The binder covered a mostly helical patch on a bacterial DUF86 domain-containing protein. A strip of leucine, isoleucine and methionine side chains ran through the patch and into a neighboring loop, with charged residues along its edges.

Target sequence: MVEADVLRRRIDALLDYLNRLEPFGAVDRTKFIAERDVHHLAERYLHLATESALDIANQLIADAGLEAPNTYRDAFAILTKHGVLDEELGKRLQLWAGMRNILVRLYLDIDHGITWDTIRNDLGDLRRLAEIAAAKL

The starting design was an 86-residue minibinder: REELEREVRSVRERYPPQQAAWILLARAMRLGGFFEGRKSSALVDLILEFIDVLEEYLSRGGRISEDIIERLVDIMERIVEERARQ

Predicted structure:
């Protein structure tokens, strides 16, 4: 594992962002939506967590000598094709990448309820990716 | 069908392309119950198809054709049908 220290740092970053995100799910949903500083910070961490996940996927592809991805979604599709990710997790991570691509170009009113719902219910997929990557160390 | 088509056209007319794409994506996910815990493999596949069409729309500079509208509405109907099976 020539790049193990880099991969470890990327995993640690993802886990740090996920740990920073979890308390936002304990905030009252109506209060989360209403308080700009609260949902803005949460959305920033969610963006960073997603970027870290994409970096991990690209690192895993490069370390395994697999084909180069054309897009961020393609990276997760490649990992699924080669058995690094199971099909269900692979599809969910591809969805994350597709949402990120559309979301990252917004700076206007997004549905902050979706952010809260994601934090409360859906961070597990990114934790699973971190676990899979850590097992490759 | 006719309500979904009217909604898609309205969002396209009211919002810049990137915002329209996000609004339509959020709508499609809600139609399927995604945020209510309905995350079946079939639903995820349909949402991924929807994202593909949205990315094509954005790559065309936000020019919406009847083809794009028809494809988005078709997927939204299939999402509704998938939810009804649950």

Its second helix laid W22, L25 and M29 against the target's M99, I102, L106 and I110. Its third helix ran past the target's K91, L95, G98 and R73, and the loop between those helices reached toward the target's R92 and D122. Nobody measured binding here, and every structure and outcome below was computed. Each design added mutations to the current lead, initially this starting binder, and was compared with it.

## Design 1: K39D and L58F

With K39D and L58F, the binder was predicted to hold the target more loosely. Its loop residue K39 had formed a salt bridge with the target's D122, while L58 had no steady contact. Aspartate may have put like charges together, but the mutant could not be placed reliably, leaving the cause uncertain.

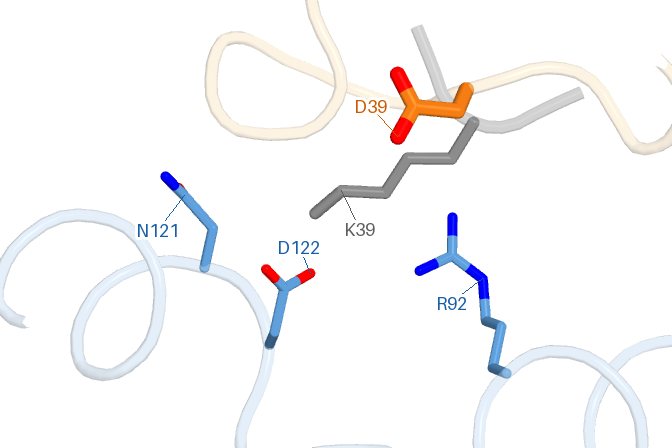
K39D near the target's R92, N121 and D122, with the old side chain in gray, the new one in orange and target residues in blue. In every panel, a dashed line is a polar contact in that particular model; the description keeps to bonds found in a majority of the models.

## Design 2: R14S, K39Q and D45S

As a result of R14S, K39Q and D45S, predicted affinity decreased. The binder's Q39 lost the salt bridge to the target's D122 and only grazed R92. On the third helix, S45 kept just a hydrogen bond to the target's K91, where aspartate had paired charges. Binder position 14 made no steady contact either way. No single loss could be blamed.

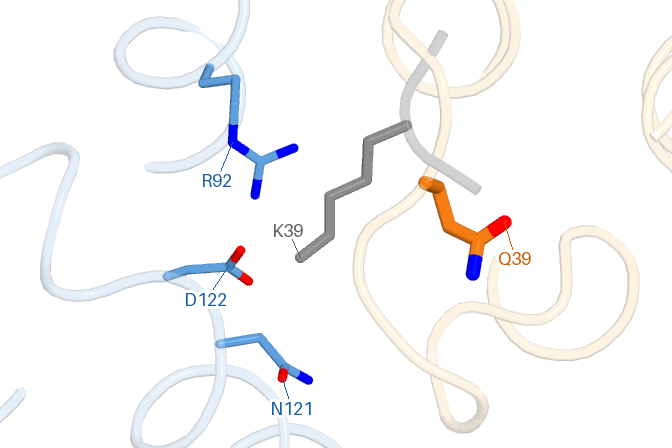
K39Q beside the target's R92, N121 and D122.

## Design 3: F34H and D52E

F34H and D52E improved modelled binding, and this design became the current lead. The binder's F34 had rested on the target's L95, whereas the more polar H34 only brushed D117. E52 preserved the salt bridge to the target's R73. Elsewhere, the binder's M29 gained contact with the target's I114, and its R38 with R92, so the benefit may have come from a resettled interface.

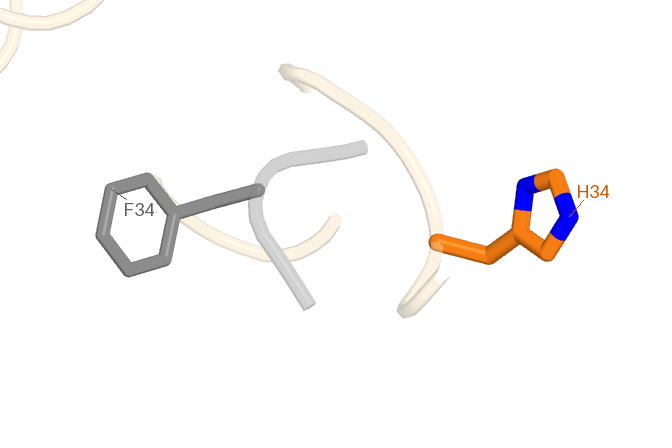
F34H, with the old binder laid onto the new pose and no target residue close enough to draw.

## Design 4: Q18T and V44E

The binder carrying Q18T and V44E was predicted to bind far more loosely, and no dependable pose emerged. Its Q18 had hydrogen-bonded to the target's backbone at N101 and I102, a reach that threonine may have lacked. Its V44 had nestled against the target's K91, R92 and L95, where glutamate would probably have been costly to bury.

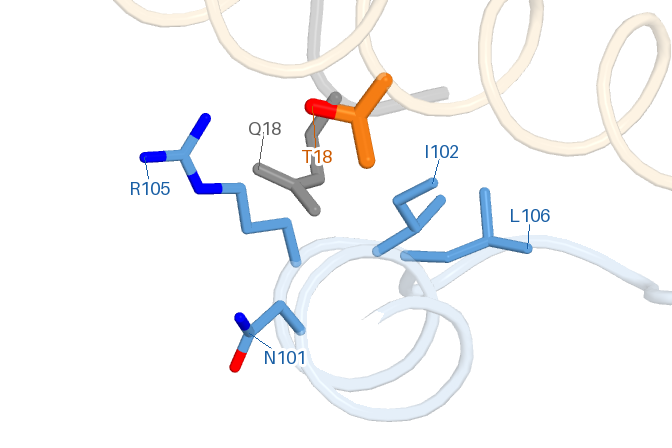
Q18T with the target's N101, I102, R105 and L106.

## Design 5: Q19K, F35D, S41D and I47L

Q19K, F35D, S41D and I47L raised the computed affinity, and all four were carried forward. The binder's K19 stayed on the target's L106 and added a salt bridge to D109. D41 paired with the target's R92, which serine had hardly reached, despite the nearby negative charge of E88. D35 gave up phenylalanine's packing on the target's R29, I114 and D117, but the binder's H34 settled against the latter two. L47 kept the contact with the target's L95. The new charge pairs plausibly helped, though neither was tested alone.

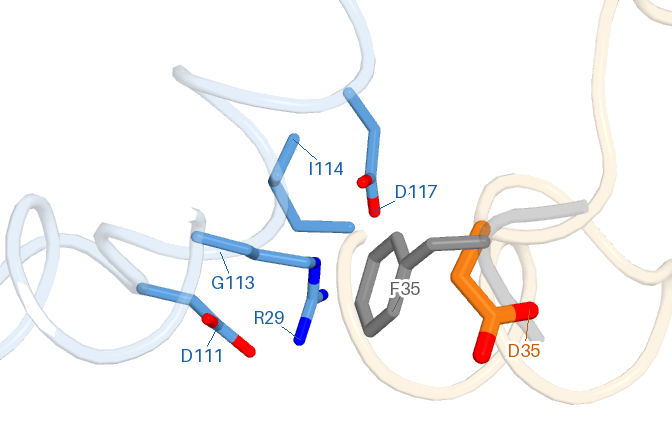
F35D among the target's R29, D111, G113, I114 and D117.

## Design 6: A26S and K39L

With A26S and K39L, predicted binding held steady, and the current lead stayed. Serine, like alanine, only skimmed the target's D111 and I114. The binder's L39 kept a backbone hydrogen bond to the target's R92 but lost lysine's contacts with L95 and D122. The binder's H34 shifted from the target's I114 to hydrogen-bond with N121 and D122, perhaps compensating in a way the earlier phenylalanine could not.

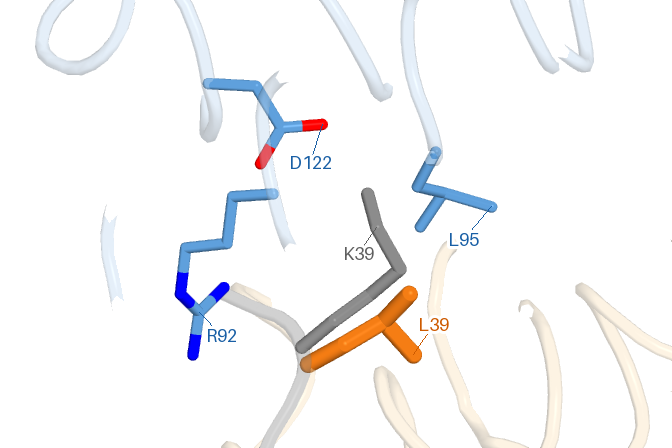
K39L near the target's R92, L95 and D122.

## Design 7: K19Y, G37T, V44D and E55Y

The combination of K19Y, G37T, V44D and E55Y was predicted to bind much more weakly, with no trustworthy pose. The tyrosines replaced binder residues that had formed salt bridges with the target's D109 and R73, and threonine replaced a flexible loop glycine near the target's N121. An acid at binder position 44 had again accompanied a lost pose, hinting that this spot beside the target's L95 preferred a nonpolar group.

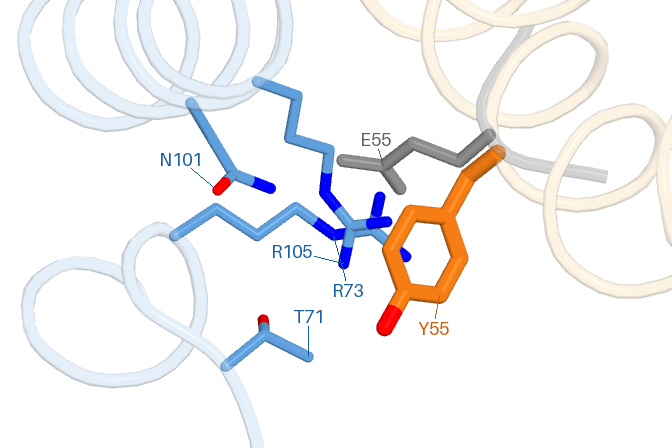
E55Y with the target's T71, R73, N101 and R105.

## Design 8: M29L, K39L and E52D

As a result of M29L, K39L and E52D, predicted affinity increased, giving a new current lead. The binder's L29 covered the target's M99 and I114 as methionine had. Returning to D52 restored a salt bridge with the target's R73, which E52 had by then almost lost. L39 repeated its behavior from design 6, with the binder's H34 again taking up the target's D122. Since that design had only tied, the gain likely involved M29L, E52D or both.

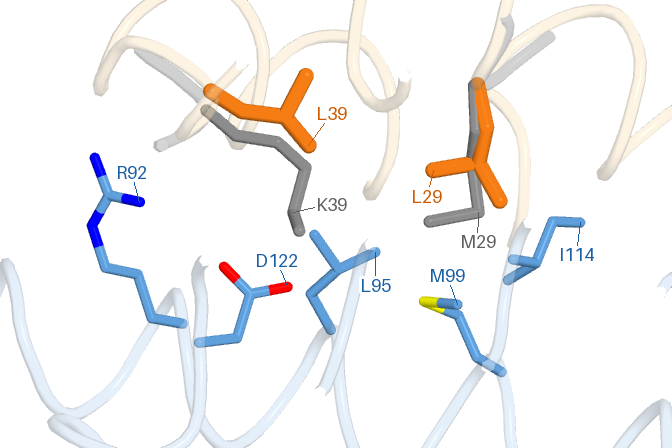
K39L and M29L with the target's R92, L95, M99, I114 and D122.

## Design 9: R14S, D45S and R60S

R14S, D45S and R60S left modelled binding about level, and none was kept. Binder positions 14 and 60 had no lasting target contact before or after. S45 again traded the salt bridge with the target's K91 for a hydrogen bond, which apparently sufficed. That cast suspicion on K39Q in design 2, although the surrounding binder had since changed.

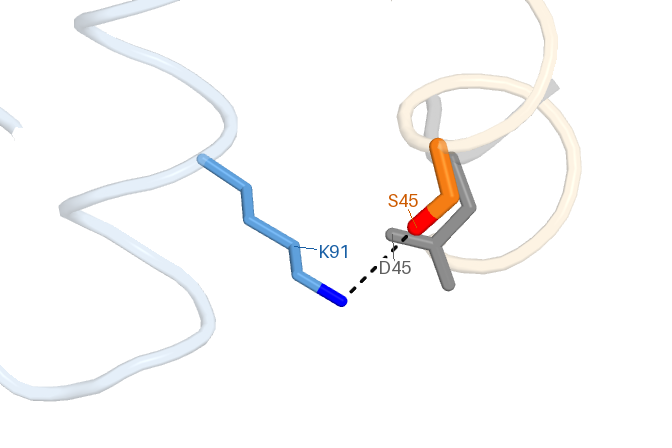
D45S next to the target's K91.

## Design 10: Q18N, L25P, A26Q and L54E

With Q18N, L25P, A26Q and L54E, the binder was expected to hold the target far more loosely. Its N18 lost the hydrogen bond to the target's I102 backbone, P25 lost M99, and E54 lost I102. Q26 made new contacts around the target's I110 and D111, but the binder's W22 slipped off L103 and I114. Proline probably strained the second helix, while glutamate was a poor match for a greasy surface.

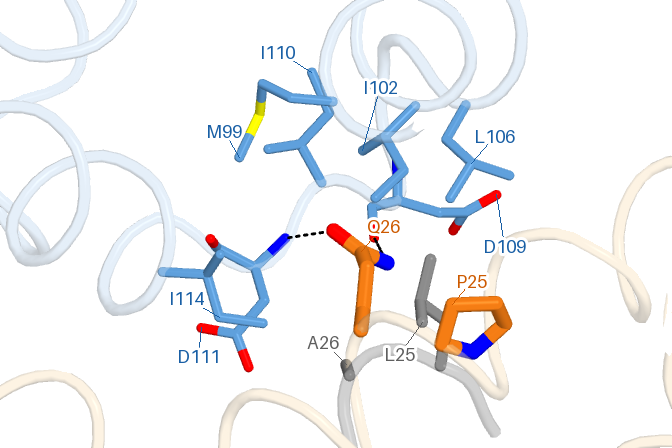
A26Q and L25P against the target's M99, I102, L106, D109, I110, D111 and I114.

## Design 11: A26S and D45S

After A26S and D45S, computed affinity held, so the current lead remained. The binder's S26 stayed at the fringe of the target's D111 and I114, and S45 hydrogen-bonded to K91 in place of the salt bridge. Both sites seemed to tolerate a small polar side chain.

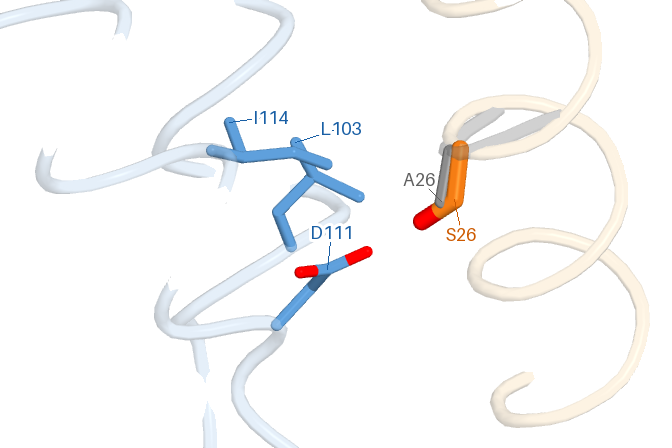
A26S near the target's L103, D111 and I114.

## Design 12: E2S and R12M

E2S and R12M improved predicted binding, and both were carried forward. They sat on the binder's first helix, where neither the old nor the new residues touched the target consistently. The contacts did not explain the gain.

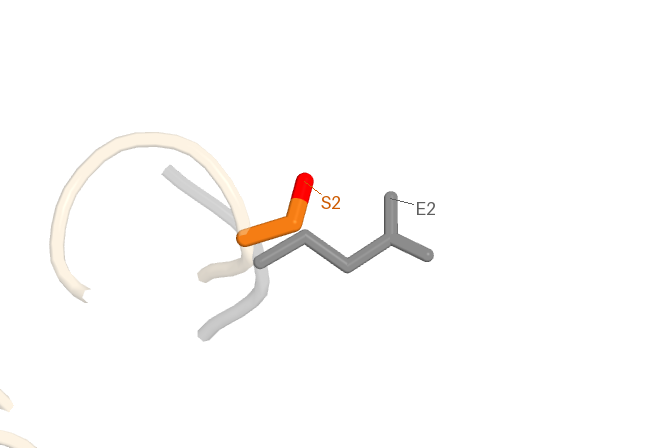
E2S, with no target residue close enough to draw.

## Design 13: A26S and V73A

The binder with A26S and V73A was predicted to bind just like the current lead, and was set aside. Its S26 once more made only glancing contact with the target's D111 and I114. Its position 73, on the fourth helix, had no steady target contact as either valine or alanine.

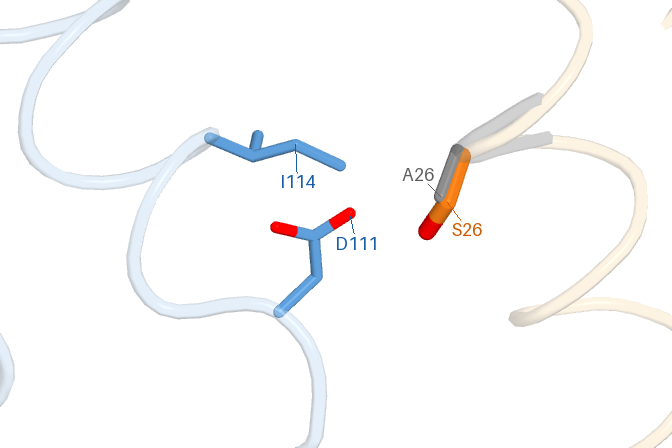
A26S beside the target's D111 and I114.

## Design 14: L25I, A26F, L39Y and D41Q

As a result of L25I, A26F, L39Y and D41Q, predicted affinity fell sharply. The binder's I25 still met the target's M99, and Y39 kept the backbone hydrogen bond to R92, but Q41 lost the salt bridge to that arginine. F26 pressed onto the target's L103, I110, D111 and I114, while the binder's W22 lost I102 and I114. As in design 10, a larger residue at binder position 26 may have crowded the tryptophan out.

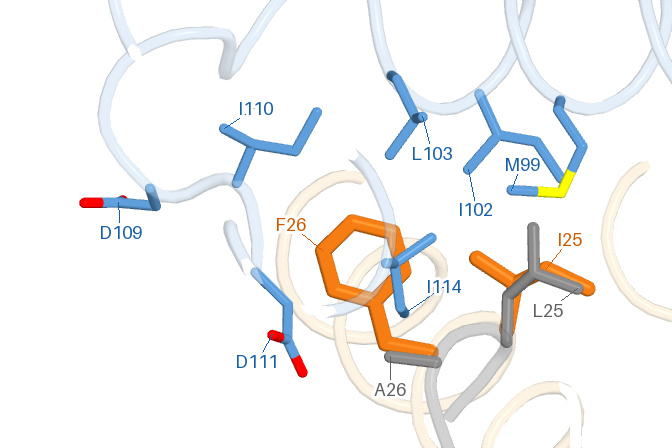
A26F and L25I with the target's M99, I102, L103, D109, I110, D111 and I114.

## Design 15: G37K, R38L and D52P

With G37K, R38L and D52P, modelled binding deteriorated badly. The binder's K37 lost glycine's backbone hydrogen bond to the target's N121. L38 still leaned on the target's R92 but gave up arginine's salt bridges to D122 and D125 and its hydrogen bond to N121. P52 lost the charge pair with the target's R73 and may have bent the third helix. Any of these could have contributed.

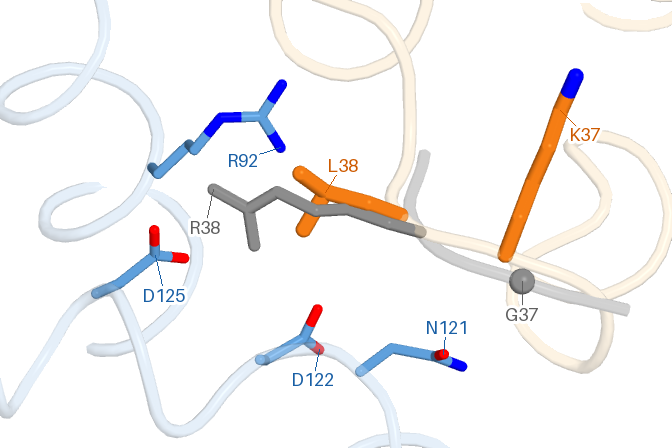
R38L and G37K near the target's R92, N121, D122 and D125.

## Design 16: R38Q, D45N, L48M and L54A

The binder bearing R38Q, D45N, L48M and L54A was predicted to bind far less tightly. Its Q38 hydrogen-bonded to the target's D125 but could not replace arginine's salt bridges. N45 hydrogen-bonded to the target's K91, much as the tolerated serine had. M48 kept the target's Q94 and L95 while exchanging K91 for R73, and A54 scarcely reached I102. Lost charge at binder position 38 and lost bulk at 54 were plausible causes.

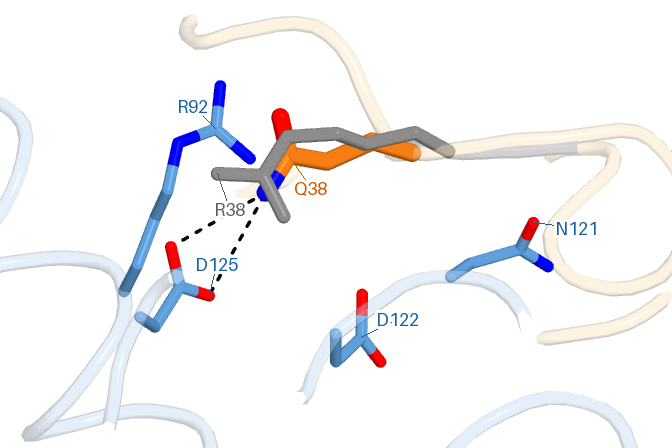
R38Q with the target's R92, N121, D122 and D125.

## What the target wanted

Design 12 was the best overall, with a confidently modelled interface and far better predicted binding than the start. It carried E2S, R12M, Q19K, M29L, F34H, F35D, K39L, S41D and I47L.

Final sequence: RSELEREVRSVMERYPPQKAAWILLARALRLGGHDEGRLSDALVDLLLEFIDVLEEYLSRGGRISEDIIERLVDIMERIVEERARQ

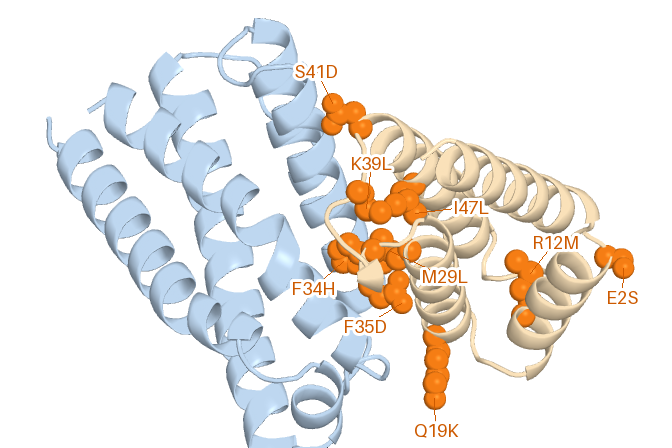
The final complex, with the target in pale blue, the binder in pale orange and side chains that differ from the start as orange spheres.

The predictions favored nonpolar cover for the target's strip from L95 to I114, supplied by the binder's W22, L25, L29, V44, L48, I51 and L54. Beside the tryptophan, they favored a small residue at binder position 26, and a glutamine at 18 long enough to reach the target's backbone.

Around the edges, they favored complementary charges: the binder's R38 facing the target's D122 and D125, R30 facing D111, D41 facing R92, and D52 and E55 facing R73. In the binder's loop, H34 and G37 supplied hydrogen bonds around the target's N121. Binder position 45 accepted serine, and 39 accepted leucine with H34 present.

Because mutations came in groups, the warnings were inferences. The predictions argued against acids at binder positions 44 and 54, shorter side chains at 18 and 54, bulk at 26, an uncharged residue at 38, and proline within the contacting helices.